# Mutating a minibinder against an RNA-binding protein

The site on this RNA-binding protein is crowded with lysines, arginines and other polar groups, and offers little exposed hydrocarbon. Such groups are well solvated, so a binder must make up for the water it displaces from them. The candidate here is a helical minibinder of 77 residues.

Target sequence: MSLSQAQKKAFRSIGHYLNPVVTVSENGVSDNLLAELGRALNDHELIKVKLALPERDDRTAMLEELINDSQAELVQSIGKTALLYRPNPKGNPKLSNIKRFENHHGRR

Starting binder: PSREEIEFFVDDFFEDAPEDALESIRRDLLDIARSNPGLSAAELAAAFAEYRRRRLRPEYRSEIEDFREEFEEAFSQ

Predicted starting complex, target first:
Amino acid sequence: MSLSQAQKKAFRSIGHYLNPVVTVSENGVSDNLLAELGRALNDHELIKVKLALPERDDRTAMLEELINDSQAELVQSIGKTALLYRPNPKGNPKLSNIKRFENHHGRR
Amino acid sequence: PSREEIEFFVDDFFEDAPEDALESIRRDLLDIARSNPGLSAAELAAAFAEYRRRRLRPEYRSEIEDFREEFEEAFSQ
């Protein structure tokens, strides 16, 4: 299933306020990192990751590995950060970065 | 794109930059946009990249190209 451009735009606005849940470095992707990524996606559905790699080609390759292993969709990649989305209909909506932000209405 | 969208993109793209550098980048982009109303996202990014090229060290050239591509992707629909 693929996100529409309108969905990606809405998720990007939410994602701006997120802190990265994991950081991938030159040491690569460990089983522990993948487990953390999976838990974060299960809980929050939309997450930010940081790709602390200096070269864009390396970041792109790493991001493809993360997407493939987690089965998340790429919402957007900006610089050294990426937003990943994997819906979890059986999850707690109060943990979801999508569902809890739908209930705020631009309050200051 | 709106001013707010430009500022959010800059903040996310250059997240490791100090605040005074971020303010400079935002100002440069917004000044170019204000001086050239009607530019597409691609044209704005290209004008910014050219403007910054004469002020950047050579090691940052690839980052400016990455900025151009990602900015265009972000605001192209």
């Amino acid at each position: 299933m693929s996100l529409s451009q309108a969905q990606k735009k809405a998720f990007r606005s939410i994602g701006h306020y997120l802190n990265p849940v994991v950081t991938v470095s030159e040491n690569g992707v460990s089983d522990n990192l993948l487990a953390e990524l999976g838990r974060a996606l299960n809980d929050h559905e939309l997450i930010k990751v940081k790709l602390a790699l200096p070269e864009r080609d390396d970041r792109t390759a790493m991001l493809e590995e993360l997407i493939n292993d987690s089965q998340a969709e790429l919402v957007q990649s900006i610089g050294k950060t990426a937003l990943l989305y994997r819906p979890n209909p059986k999850g707690n909506p109060k943990l979801s970065n999508i569902k809890r932000f739908e209930n705020h209405h631009g309050r200051r | 794109p709106s001013r707010e969208e430009i500022e959010f993109f800059v903040d996310d793209f250059f997240e490791d930059a100090p605040e005074d550098a971020l303010e400079s980048i935002r100002r440069d982009l917004l000044d170019i946009a204000r001086s050239n109303p009607g530019l597409s996202a691609a044209e704005l990014a290209a004008a910014f990249a050219e403007y910054r090229r004469r002020r950047l060290r050579p090691e940052y050239r690839s980052e400016i190209e990455d900025f151009r591509e990602e900015f265009e992707e972000a605001f192209s629909q």

Nothing is measured in a lab: both the structures and the verdicts come from computer prediction. Each mutant is made from, and compared with, the incumbent, meaning the best design so far. Mutations are always in the binder. The starting design has no reliably predicted placement on the target.

1. F9T/E15K/E69R is a poorer predicted binder than the starting design, which stays the incumbent. The mutations remove an aromatic ring from helix 1 and reverse two negative charges, in the following loop and in helix 4. Added positive charge may suit a basic site badly, but neither design docks reliably, so no contacts can confirm this.

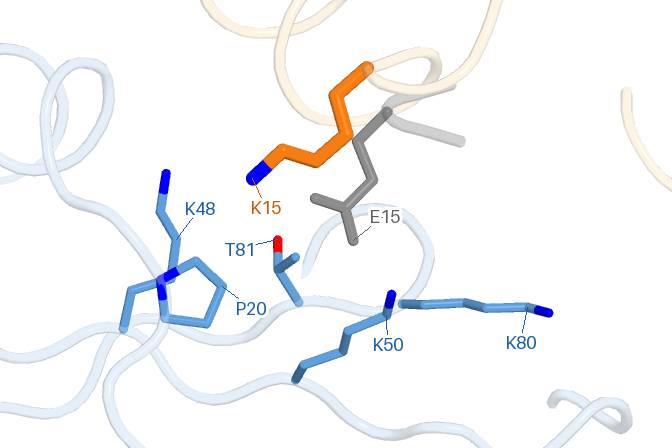
E15K with target K48, K50 and T81; in the close-ups the old side chain is gray, the new one orange and target residues blue. Dashes in these pictures mark polar contacts in a single prediction; only those that persist from model to model count as bonds in the text.

2. D12E/E15D scores above the incumbent and replaces it. Both charges are preserved, with one side chain lengthened by a methylene and the other shortened, and the binder now takes up a defined position. On helix 1, E12 forms a salt bridge with target K48, hydrogen-bonds to target H16, and rests against H16 and I78. In the loop, D15 pairs with target K50 and lies against T81. The reach of the carboxylates probably matters, though the two effects cannot be separated here.

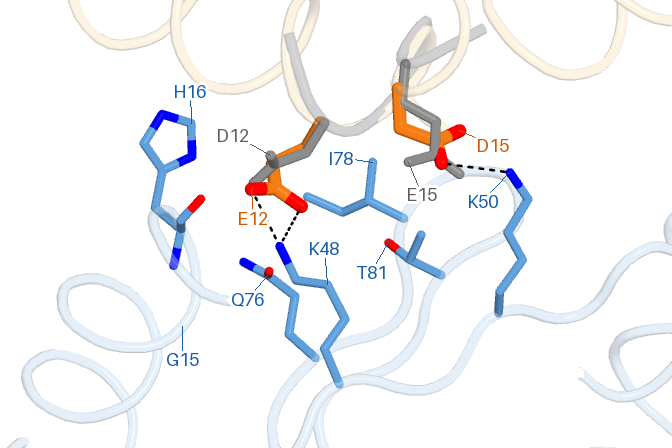
D12E/E15D with target H16, K48, K50, I78 and T81.

3. E5D leaves predicted binding essentially unchanged and is not kept. Neither acid makes a lasting contact with the target from this helix 1 position, which may be why length makes no difference.

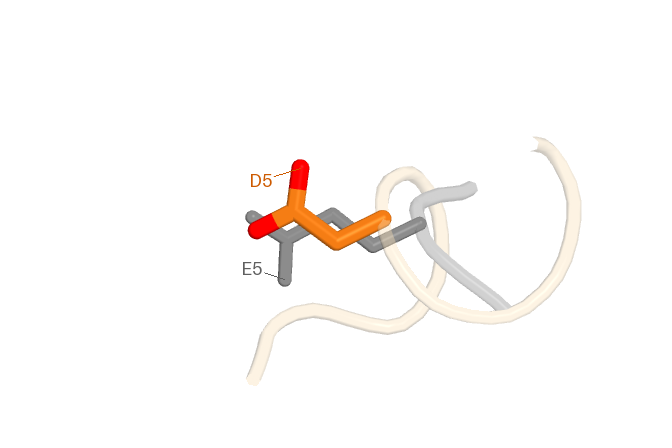
E5D, with no target residue near enough to draw.

4. F8K/E12I is expected to reduce affinity, and the incumbent stands. Binder F8 leans on target H16, whereas lysine finds no stable partner. Isoleucine at 12 still meets target I78 but gives up the K48 salt bridge and the H16 contacts, and binder D15 slips off target T81. Hydrophobic contact seems a poor substitute for the carboxylate, although the lysine may share the blame.

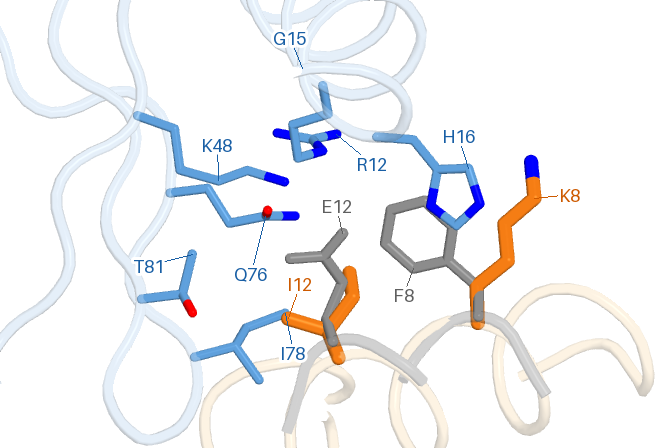
F8K/E12I with target H16, K48, I78 and T81.

5. With S35R/R53K/S62K/A74M, predicted binding is stronger, and all four mutations carry forward. Two previously idle positions on helix 4 now reach the target: K62 forms a salt bridge with target E55, and M74 settles against target I78. Binder D66 loses its packing against target R56. Positions 35 and 53, on helices 2 and 3, stay unengaged, so the longer side chains on helix 4 are the likeliest contributors, though neither is tested alone.

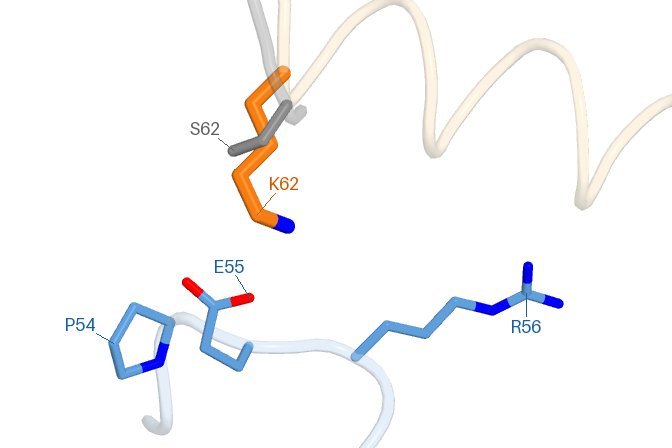
S62K with target P54, E55 and R56.

6. E5D, repeated on the new incumbent, again scores about level and is set aside. Position 5 still has no persistent partner on the target with either side chain.

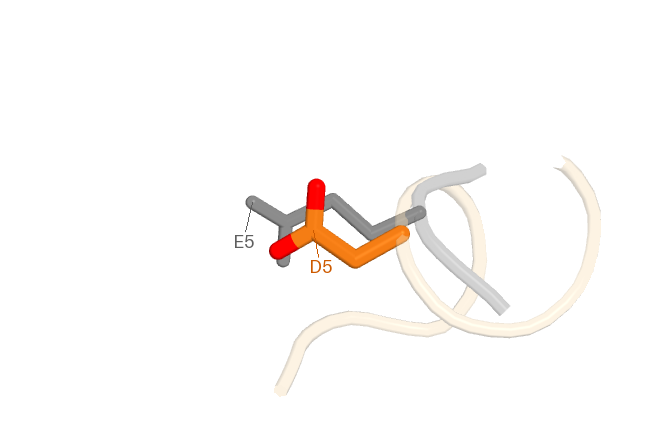
E5D, with no target residue within drawing range.

7. R34E/E72A makes no appreciable difference to predicted affinity, so the incumbent remains. Neither position 34 on helix 2 nor 72 on helix 4 engages the target before or after, which probably explains why a charge can be reversed at one and removed at the other.

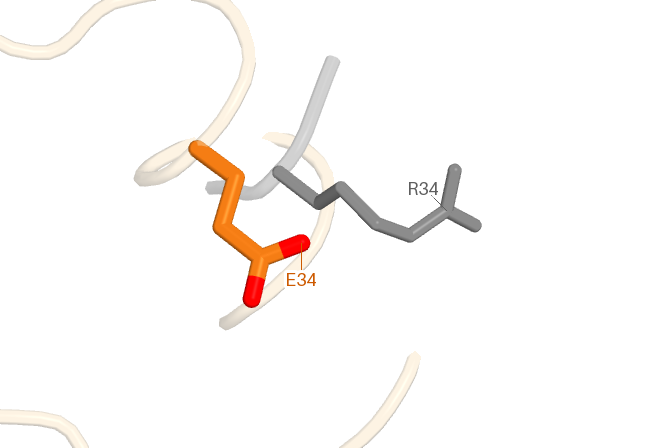
R34E, with no target residue close enough to show.

8. E12Q/K62R/D66Y/E70N scores far below the incumbent and is dropped. The binder can no longer be placed reliably. In the incumbent, its E12, D66 and E70 form salt bridges with target K48, R59 and R56 respectively, and its K62 pairs with target E55. Arginine preserves the charge at 62, but the other replacements are neutral. Losing three acids that face basic residues is a plausible cause, with each one's share unknown.

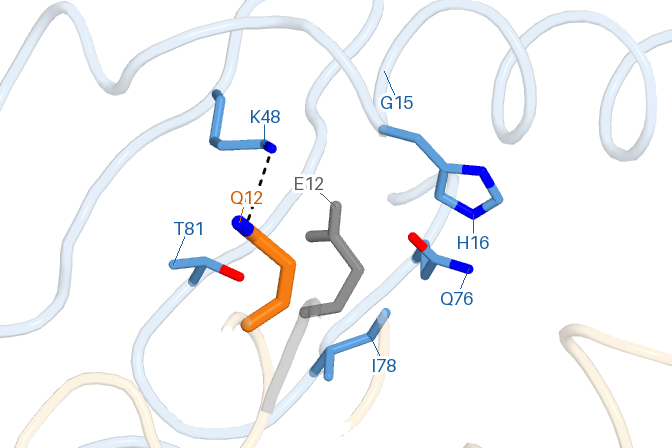
E12Q with target H16, K48, I78 and T81.

9. F8R/D11E/E12L/D15W is a much poorer predicted binder and is discarded. It too lacks a dependable docking arrangement. Binder F8 and D11 both lie against target H16 in the incumbent, with F8 also touching target Q76. Leucine and tryptophan cannot replace the salt bridges from positions 12 and 15 to target K48 and K50, and may leave those lysines covered without a countercharge.

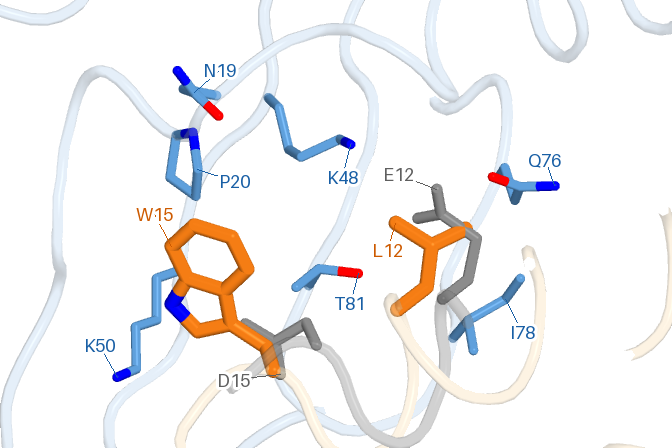
E12L/D15W with target K48, K50, I78 and T81.

10. Predicted binding is weaker for F8R/D11E/D15Y/E19D, which is not adopted. Several hydrogen bonds appear: binder R8 to target S13, E11 to H16, Y15 to N19, and E12 to T81. The tyrosine also lies against target P20 and T81, while binder position 19 remains unengaged. However, the salt bridges from binder D15 to target K50 and binder D66 to target R59 disappear, as does E12's packing on H16. The new hydrogen bonds apparently do not repay the lost charge pairs. Since mutant 9 shares F8R/D11E, its larger fall probably involves its replacements at 12 and 15.

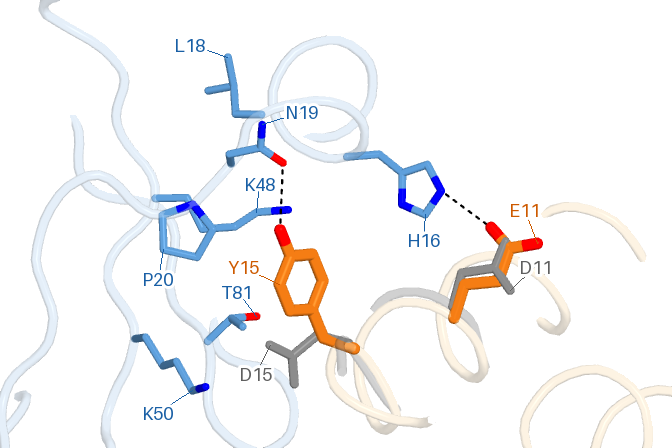
D11E/D15Y with target H16, N19, P20, K50 and T81.

11. F8I/E12D/R52L/M74L scores below the incumbent, which is retained. Isoleucine at 8 keeps contact with target H16 but not Q76. Aspartate at 12 still reaches target K48 and I78 but loses H16, and leucine at 74 only grazes target R12 and I78, where methionine sits firmly against I78. Position 52 on helix 3 contacts nothing on the target consistently. Shorter reach at 12 and 74 is a reasonable explanation, though neither change is isolated.

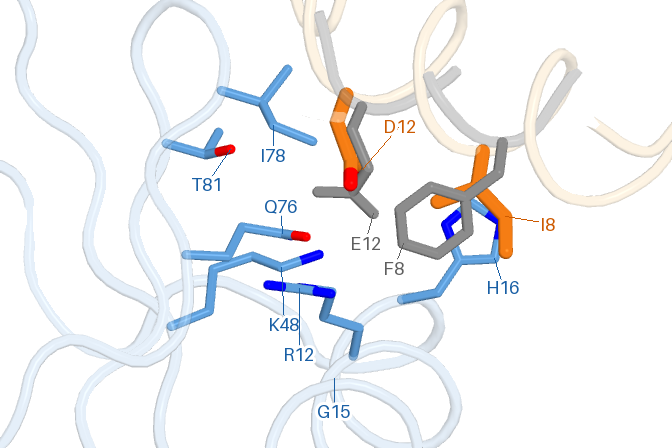
F8I/E12D with target H16, K48, Q76 and I78.

12. E7I/F8I/R57P is expected to enhance affinity and becomes the incumbent. Binder I8 rests on target H16 without phenylalanine's Q76 contact, and the formerly unengaged position 7 now brushes H16. Loop position 57 has no regular target contact as arginine or proline. Hydrogen bonds rearrange along helix 1: binder E4 gains one to target S13, D11 gains one to H16, and E12 leaves H16 and bonds to T81. Binder D66 loses its salt bridge with target R59. The gain may come from a reseated helix 1, but no single mutation can claim it. The result also suggests that F8I alone does not account for mutant 11.

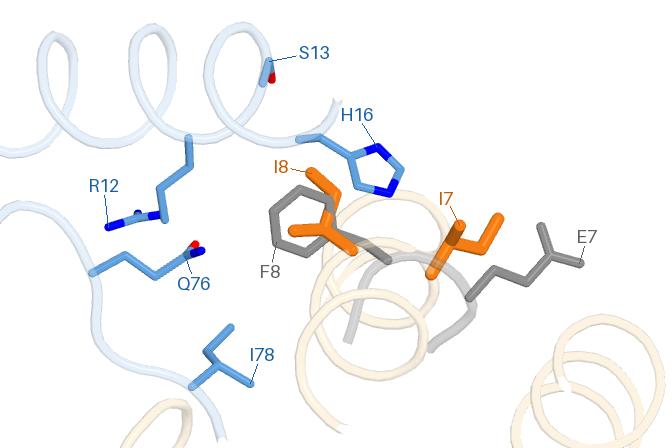
E7I/F8I with target R12, S13, H16 and Q76.

13. For D11T/E69K, predicted binding is far weaker, and neither mutation is kept. Threonine at 11 still touches target H16 but loses the hydrogen bond. On helix 4, E69's salt bridge with target R56 gives way to a lysine close to that arginine, and binder E70 stops packing against it. Repulsion between like charges probably contributes, in keeping with mutant 1, though the lost hydrogen bond may matter too.

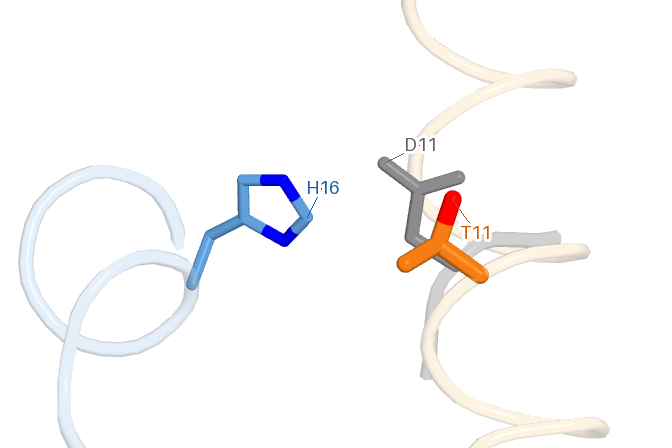
D11T with target H16.

14. R52L alone yields a better predicted binder, the new incumbent. Neither side chain holds a contact with the target, so the interface does not explain the gain. Leucine might stabilize helix 3, or removing a positive charge might ease approach to a basic surface. The same mutation is present in mutant 11, a reminder that a losing combination can contain a change that helps in another setting.

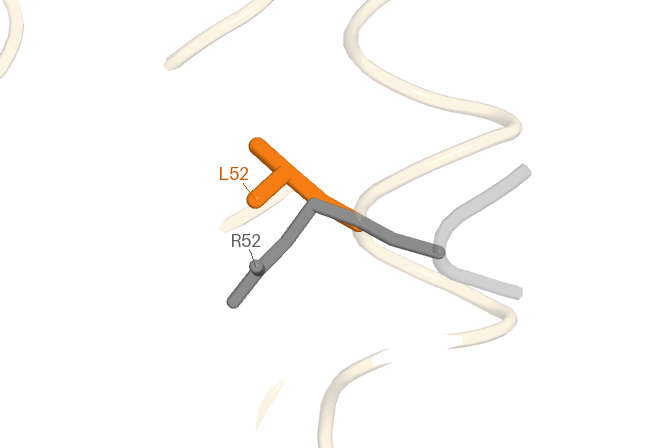
R52L, with no target residue near enough to appear.

15. E70L is expected to reduce affinity sharply and is rejected. Glutamate here does three jobs: it packs against target R56, forms a salt bridge with it, and hydrogen-bonds to the backbone of target G79. Leucine could supply only the packing, and the mutant has no trustworthy placement. As a single mutation, it points directly to the importance of E70, most likely through its carboxylate.

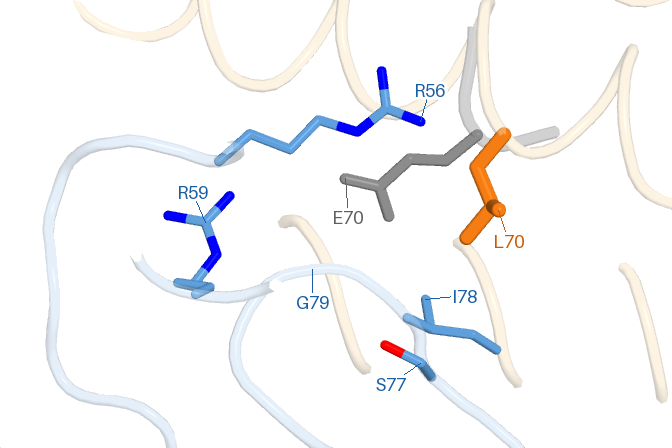
E70L, laid onto the earlier design's pose, with target R56, R59, I78 and G79.

16. F9M/K62N scores far below the incumbent and goes no further. No well-defined complex is predicted. The mutations remove the ring that binder F9 sets against target I78 and the charge that binder K62 offers target E55. Mutant 2 docks with serine at 62, which casts some suspicion on the loss of the ring, but the two effects are not separated.

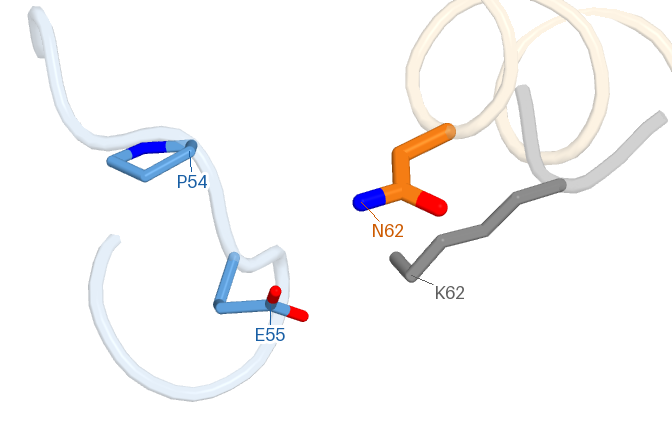
K62N with target P54 and E55.

17. F9W/E12I/F13T is a far poorer predicted binder, leaving the incumbent in place. Its position on the target is uncertain. All three original residues touch target I78, with F13 also covering G79 and E12 bonding to K48 and T81. Tryptophan may crowd this cluster, threonine may leave a gap, and isoleucine cannot make the polar bonds. E12I still allows docking in mutant 4, so the aromatic replacements plausibly add to the damage.

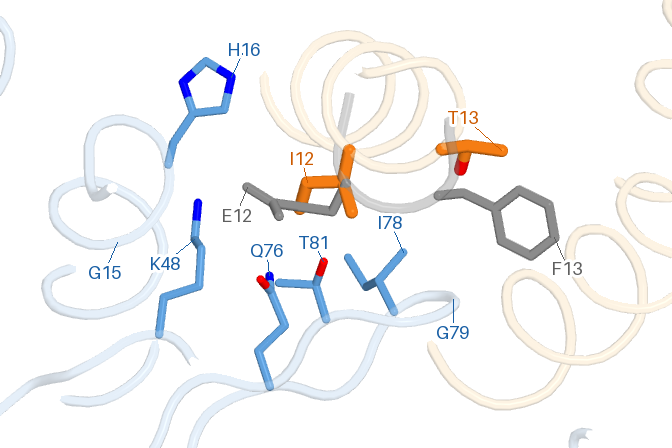
E12I/F13T with target K48, I78, G79 and T81.

The best design overall is mutant 14, which carries E7I/F8I/D12E/E15D/S35R/R52L/R53K/R57P/S62K/A74M. It is a far better predicted binder than the starting design, and its interface is modelled with confidence.

Final binder: PSREEIIIFVDEFFDDAPEDALESIRRDLLDIARRNPGLSAAELAAAFAEYLKRRLPPEYRKEIEDFREEFEEMFSQ

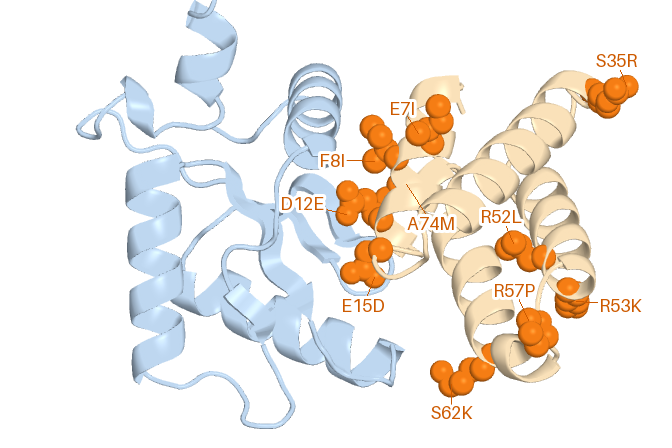
The whole final complex, with the target pale blue, the binder pale orange and side chains that differ from the start as orange spheres.

The predictions favor a small hydrophobic cluster surrounded by well-placed acids, presented by helix 1, its following loop and helix 4. Binder F9, F13 and M74 gather around target I78, and binder I8 lies against target H16. Glutamate at 12 serves target K48 and T81, aspartate at 15 pairs with target K50, and binder E4 and D11 hydrogen-bond to target S13 and H16. On helix 4, E69, E70 and E73 all form salt bridges with target R56 while D66 packs against it, and E70 has the clearest individual support. Lysine at 62 supplies a positive charge where the target offers an acid, E55.

The predictions disfavor combinations that neutralize or reverse the acids facing target K48, K50 and R56, even when extra hydrogen bonds appear, and those that replace the phenylalanines beside I78. Binder positions 5, 34 and 72 tolerate the changes tried, while the preference for leucine at 52 shows that a residue outside the interface can still affect predicted binding.